The target is a NIF system FeS cluster assembly NifU N-terminal domain-containing protein from the Microgenomates group.

Target sequence: MSDLYQAVLLDELKHPQHKQSLPDPDSVARAVNVSCGDDLTVYLKFSSDQTILDIGWQGNGCAIAQVTMSLLSAHIQGKRVKDVMALTQSDLENLIGIKQISLGRVKCLMLGLEAVQRAIQKTKK

Starting minibinder sequence: HRLRRKRELLREIRSNIKRLKGMRKEAKRKGKATIFSRIEELIKIAEAFMAKEEKTLEEAESMAQFVRVLTRILAQKVAA

Predicted structure:
């Protein structure tokens, strides 16, 4: 069971989804985790009906940060902004299939969502 | 209650196997050899589980979670 799970996550790390900038993004936001050296930048484009039309991201981080960002980017494309703002740590744990994450790795797990939510909030003024 | 929950989980696994078989065809058509291989391995694991004569609720919960998560991840990769 764990061998296939690990292989699939390694595949994702080697071939991340949406890991690129966007041309003419509506919003850009960055999140950093200074203790681990994680650094992610997220690019969003919105539709007129308040959905995530397109997403890109760049940066570096630990395996959990990058895999989570990759899976998150694919998950939220086409989703309503309000549903993305409501995502929780539990939702991210379920997204990648981790049931118990160490306290020290929670920041790695959450970094991408933090950047996404910051990008959404920059347009709500 | 436990028996009903177990039967629901087994139905979910069977439903995901059907979905995975469709995804396997699409991965082959798109020439995604690595994704095809991961889907095939997951199908084999899930079908072997379903073929067991006796399954506990706890085993069904563990297998359903494993299949659910990997099916979702692999679906994203096939679609990409």
């Amino acid at each position: 069971m764990s061998d296939l799970y690990q292989a699939v996550l390694l595949d994702e790390l080697k071939h991340p989804q949406h890991k690129q900038s966007l041309p003419d993004p509506d919003s850009v936001a960055r999140a950093v985790n200074v203790s681990c050296g994680d650094d992610l930048t997220v690019y969003l484009k919105f539709s007129s009906d308040q959905t995530i039309l397109d997403i890109g991201w760049q940066g570096n981080g630990c395996a959990i940060a990058q895999v989570t960002m990759s899976l998150l980017s694919a998950h939220i494309q086409g989703k309503r902004v309000k549903d993305v703002m409501a995502l929780t740590q539990s939702d991210l744990e379920n997204l990648i299939g981790i049931k118990q994450i160490s306290l020290g790795r929670v920041k790695c797990l959450m970094l991408g969502l933090e950047a996404v939510q910051r990008a959404i909030q920059k347009t709500k003024k | 209650h436990r028996l009903r929950r177990k039967r629901e989980l087994l139905r979910e696994i069977r439903s995901n196997i059907k979905r995975l078989k469709g995804m396997r065809k699409e991965a082959k058509r798109k020439g995604k050899a690595t994704i095809f291989s991961r889907i095939e391995e997951l199908i084999k694991i899930a079908e072997a589980f379903m073929a067991k004569e006796e399954k506990t609720l706890e085993e069904a919960e563990s297998m359903a979670q494993f299949v659910r998560v990997l099916t979702r991840i692999l679906a994203q990769k096939v679609a990409a």

Every structure here is modelled, and every effect on binding comes from computation rather than experiment.

Problem: Binder K77, on helix 3, forms a salt bridge with target E12. Is the design with K to R at position 77 worth synthesizing for tighter binding?

Solution: Yes, the prediction favors it, and it becomes the current lead. R77 keeps the salt bridge and adds a hydrogen bond to the backbone of target H15. Arginine's broad charged tip can engage several partners, which may help here.

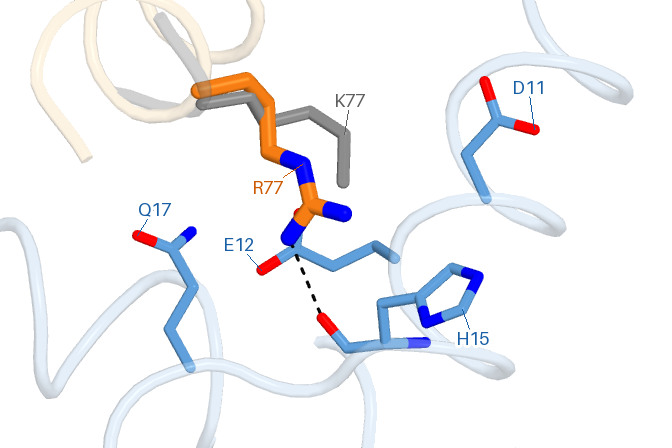
K to R at position 77 near target D11, E12, H15 and Q17, with the old side chain gray, the new one orange and target residues blue. Only one of the repeated predictions is pictured each time, with dashes for its possible hydrogen bonds; a bond that most other predictions lack is treated as absent in the text.

Problem: Binder R77 now links target E12 and the H15 backbone. Does R to S at position 77 give tighter, looser or the same binding?

Solution: Much looser, by prediction. The model finds no reliable binding arrangement. Serine is short and uncharged, so it probably cannot replace the link to E12.

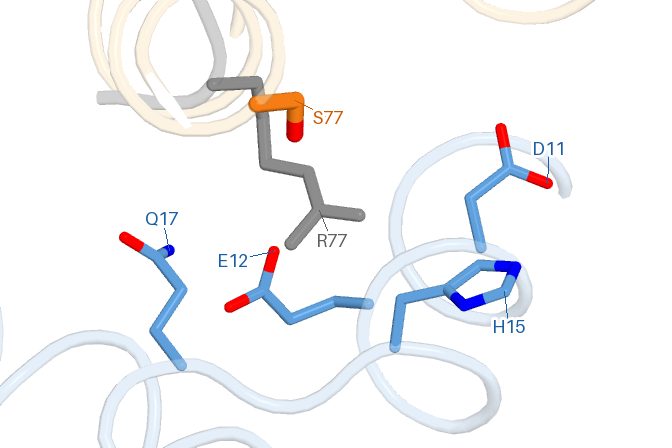
R to S at position 77, with target D11, E12, H15 and Q17.

Problem: The current lead still has R77 paired with target E12. Does R to Q at position 77 make the binder stick better?

Solution: No, predicted binding worsens. Q77 hydrogen bonds to target E12 and the V8 backbone. Elsewhere, binder R38 gains contact with target A7, while binder Q76 loses its hydrogen bond to the target L71 backbone. A neutral amide reaches E12 but seems an incomplete substitute for a positive charge.

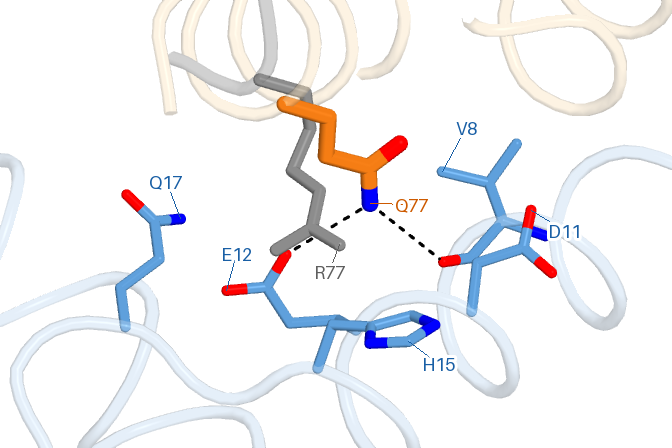
R to Q at position 77, with target V8, D11, E12, H15 and Q17.

Problem: Binder Q76, on helix 3, hydrogen bonds to target Q17 and the L71 backbone and rests against A74. Is Q to P at position 76 enhancing, neutral or detrimental for affinity?

Solution: Detrimental, in the model. P76 only grazes target Q17. Proline cannot donate glutamine's hydrogen bonds and tends to distort helices, and either could account for the loss.

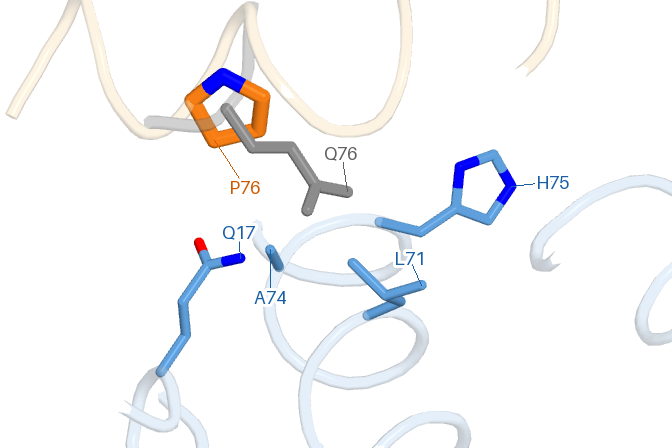
Q to P at position 76, with target Q17, L71, A74 and H75.

Problem: Binder I73, also on helix 3, sits against target V8 and L71. With I to K at position 73, is the design a stronger or weaker binder than the current lead?

Solution: It is predicted to be far weaker, and its placement on the target becomes uncertain. The likely cost is putting a charge against nonpolar side chains that cannot compensate for the water it sheds.

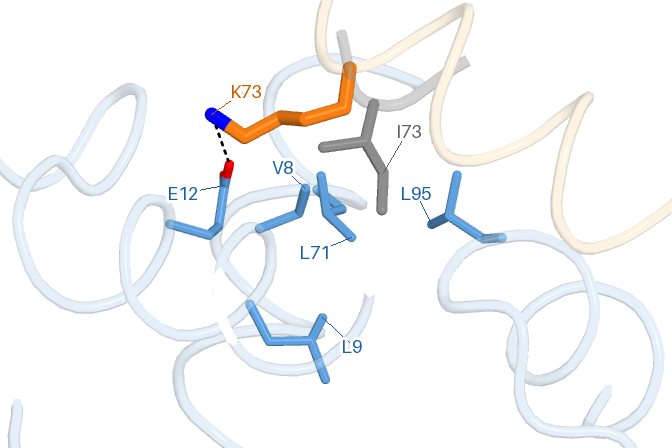
I to K at position 73, with target V8, L9, E12, L71 and L95.

Problem: Binder R77 holds target E12 and the H15 backbone through polar contacts. For tighter binding, is R to L at position 77 worth making?

Solution: No, it is expected to bind far worse, and no dependable complex emerges. Leucine offers E12 neither a charge nor a hydrogen bond. Together with serine and glutamine, it suggests that this site wants both reach and positive charge.

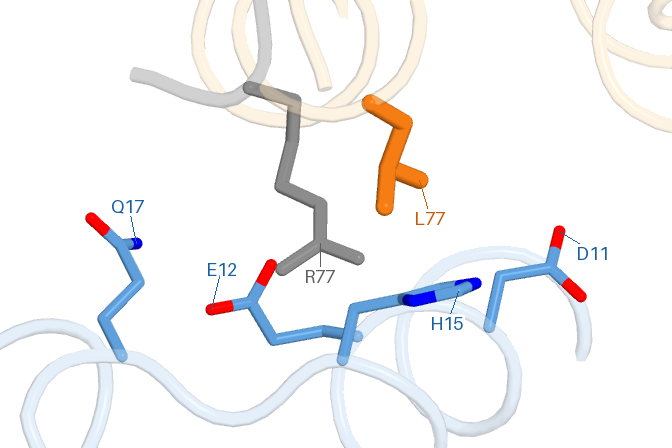
R to L at position 77, with target D11, E12, H15 and Q17.

Problem: Binder L42, on helix 2, lies against target L4. What is the verdict on L to H at position 42: tighter, looser or the same?

Solution: Much looser, as computed. The model cannot place this binder with confidence. Histidine's flat, polar ring is probably a poor replacement in a contact between leucines.

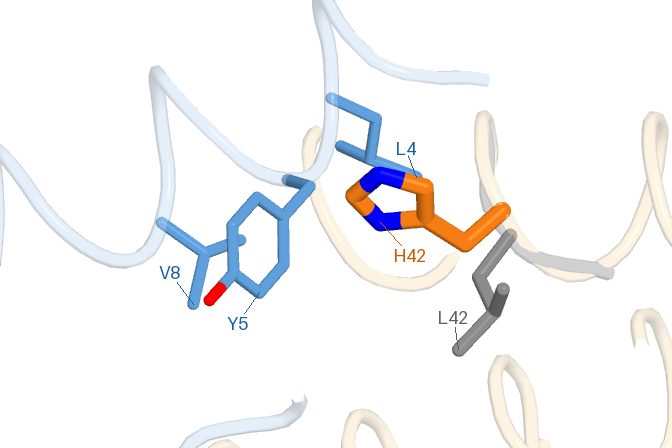
L to H at position 42, overlaid on the current lead's pose, with target L4, Y5 and V8.

Problem: Binder R38, on helix 2, touches target L4 and V8 and forms a salt bridge with D11. Would R to F at position 38 help the binder stick?

Solution: Yes, predicted binding improves, and this design becomes the current lead. F38 lies across target L4, A7, V8 and D11. Binder R77 picks up a salt bridge with D11, while binder I73 loses contact with V8. The ring plausibly covers this largely nonpolar patch better, and D11 still has a charged partner.

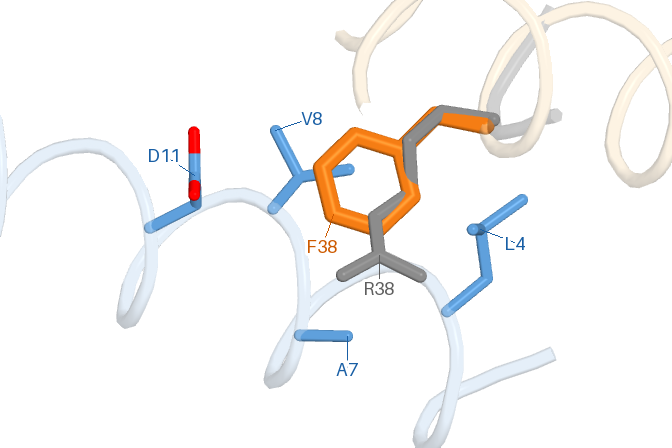
R to F at position 38, with target L4, A7, V8 and D11.

Problem: One helical turn from the new F38, binder L42 still contacts target L4. How would you classify L to R at position 42: enhancing, neutral or detrimental?

Solution: Strongly detrimental, by prediction, with no trustworthy bound structure. As with histidine, the likely trouble is a polar group where target L4 needs a nonpolar neighbor.

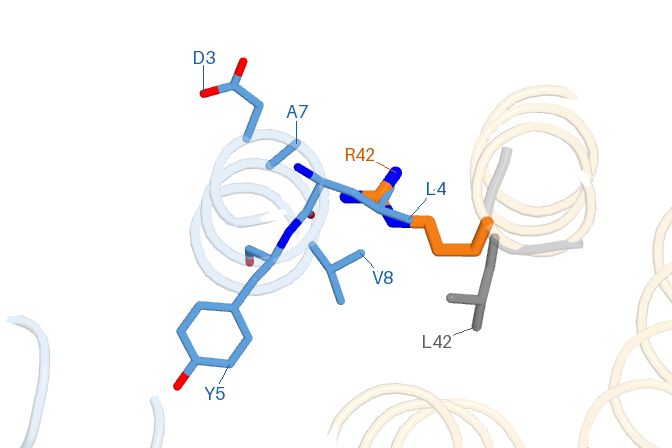
L to R at position 42, overlaid on the current lead's pose, with target L4, Y5, A7 and V8.

Problem: Binder E41, on helix 2, also touches target L4. Does E to N at position 41 yield a stronger or weaker binder than the current lead?

Solution: Neither, as the two are predicted to be about on par, and the edit is not kept. N41 still touches L4, so the negative charge appears unnecessary for this contact.

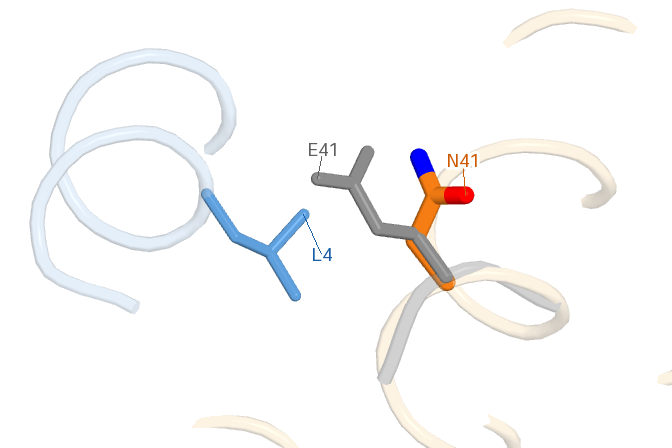
E to N at position 41, with target L4.

Problem: Binder Q65, on helix 3, leans on target K99 and hydrogen bonds to it. Is Q to Y at position 65 worth synthesizing if the goal is tighter binding?

Solution: Likely so. Computed binding improves, making this the current lead. Y65 gives up the hydrogen bond to K99, forms one with target N94, and rests on target G97 and K99. Tyrosine may suit this spot because its ring can cover the loop while its hydroxyl finds a polar partner.

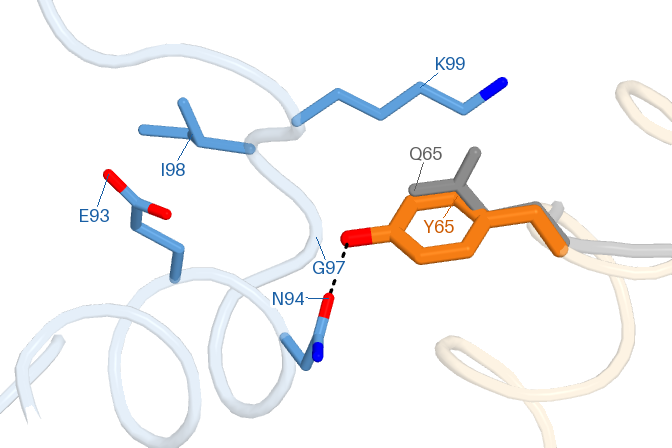
Q to Y at position 65, with target E93, N94, G97, I98 and K99.

Problem: Binder Q76 still contacts target A74 and hydrogen bonds to Q17 and the L71 backbone. Is binding tighter, looser or the same with Q to R at position 76?

Solution: Looser, the model predicts. R76 stays against A74 but hydrogen bonds instead to target H75 and the A74 backbone, and comes close to the positive target K79. Binder R72 also loses its hydrogen bond to the target N94 backbone. Charge repulsion and the lost bonds probably outweigh the new ones.

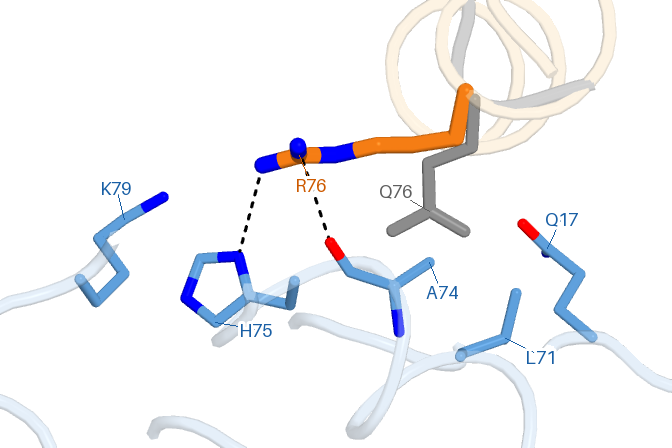
Q to R at position 76, with target Q17, L71, A74, H75 and K79.

Problem: Binder R72, on helix 3, hydrogen bonds to the backbone of target N94 and L95 and lies against L95. Does R to L at position 72 improve the binder's grip?

Solution: No, predicted binding is far worse. L72 makes no lasting contact with the target, and binder Q76 loses its hydrogen bonds to target Q17 and L71. Binder M63 does gain contact with target M1. Leucine's side chain cannot bond to backbone oxygens, and losing that anchor seems to unsettle the neighboring turn of helix.

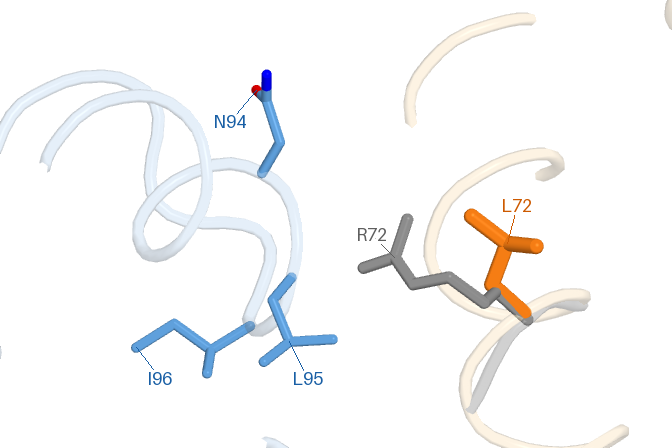
R to L at position 72, with target N94, L95 and I96.

Problem: In the current lead, binder R77 forms salt bridges with target D11 and E12 and touches Q17. Is going back, with R to K at position 77, enhancing, neutral or detrimental?

Solution: Neutral, by prediction, so R77 stays. K77 pairs with both acids and also rests against E12, while binder I73 regains target V8. Arginine's earlier advantage may depend on context: with F38 and Y65 present, either long, positive side chain seems to serve.

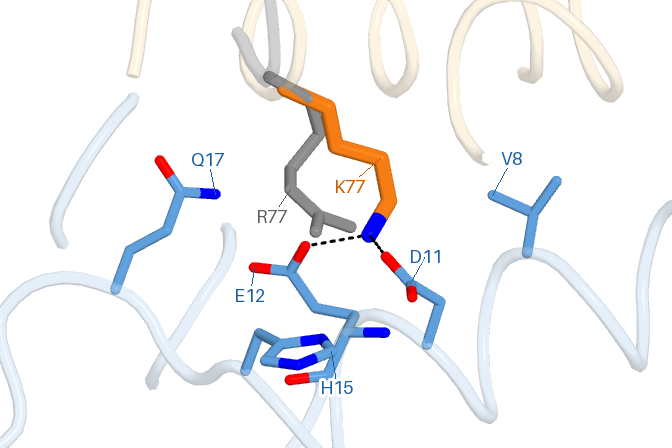
R to K at position 77, with target V8, D11, E12, H15 and Q17.

Problem: Binder E41 remains in contact with target L4. Compared with the current lead, does E to L at position 41 give a stronger or weaker binder?

Solution: Weaker, as modelled. L41 touches L4 just as glutamate and asparagine do, so the contacts do not explain the drop. A nonpolar neighbor on the target is evidently no guarantee that a nonpolar edit will help.

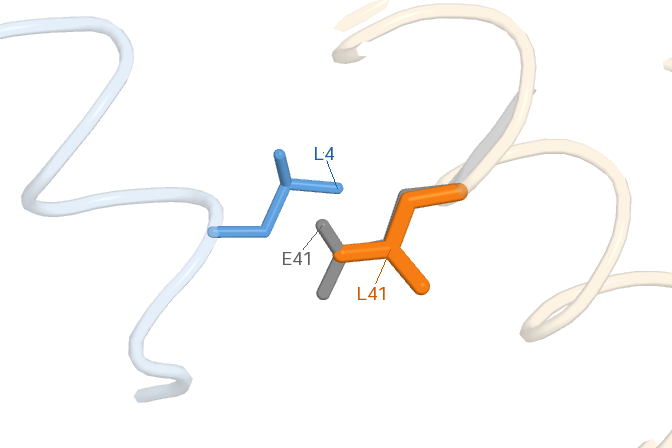
E to L at position 41, with target L4.

Problem: Binder S62, on helix 3, only brushes target K99. Is S to D at position 62 worth making for tighter binding?

Solution: Probably not, since predicted binding is about unchanged, and the edit is not kept. D62 forms a salt bridge with K99, but binder R72 loses its hydrogen bond to the target N94 backbone. The changes may offset each other, or the charge pair may add little if water competes for it.

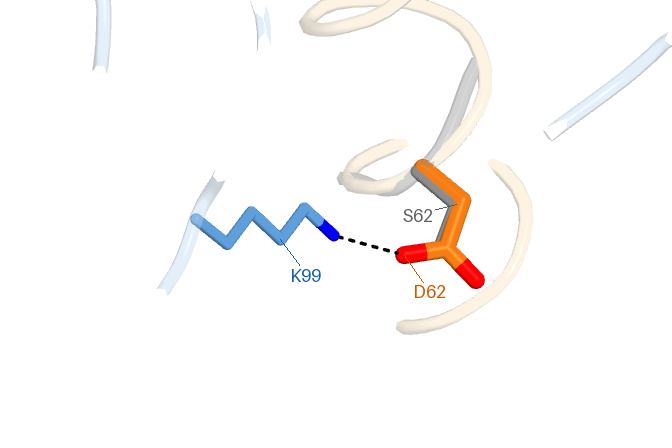
S to D at position 62, with target K99.

The best design overall carries K to R at position 77, R to F at position 38 and Q to Y at position 65. It is predicted to bind far better than the starting minibinder, and its interface is modelled with confidence.

Final sequence: HRLRRKRELLREIRSNIKRLKGMRKEAKRKGKATIFSFIEELIKIAEAFMAKEEKTLEEAESMAYFVRVLTRILAQRVAA

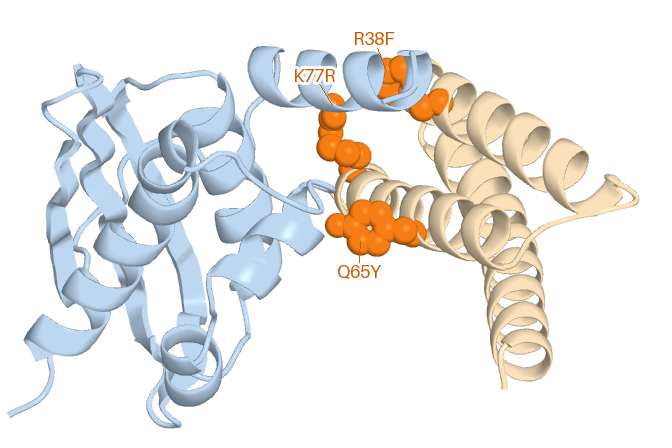
The whole final complex, with the target pale blue, the binder pale orange and the side chains that differ from the start as orange spheres.

The predictions favor nonpolar cover for target L4, V8 and L71, supplied by an aromatic F38 together with L42 and I73. Binder I45, F66, L70 and L74 also contact this surface, though no edit tests them. Around it, they favor a long, positive side chain at binder position 77 for target D11 and E12, R72 for the target N94 and L95 backbone, Q76 for target Q17 and the L71 backbone, and Y65 for target N94, G97 and K99.

On the binder, the predictions argue against polar or charged replacements at 42, lysine at 73, uncharged residues at 77, proline or arginine at 76, and leucine at 72 or 41. Asparagine at 41 and aspartate at 62 are tolerated but bring no predicted gain.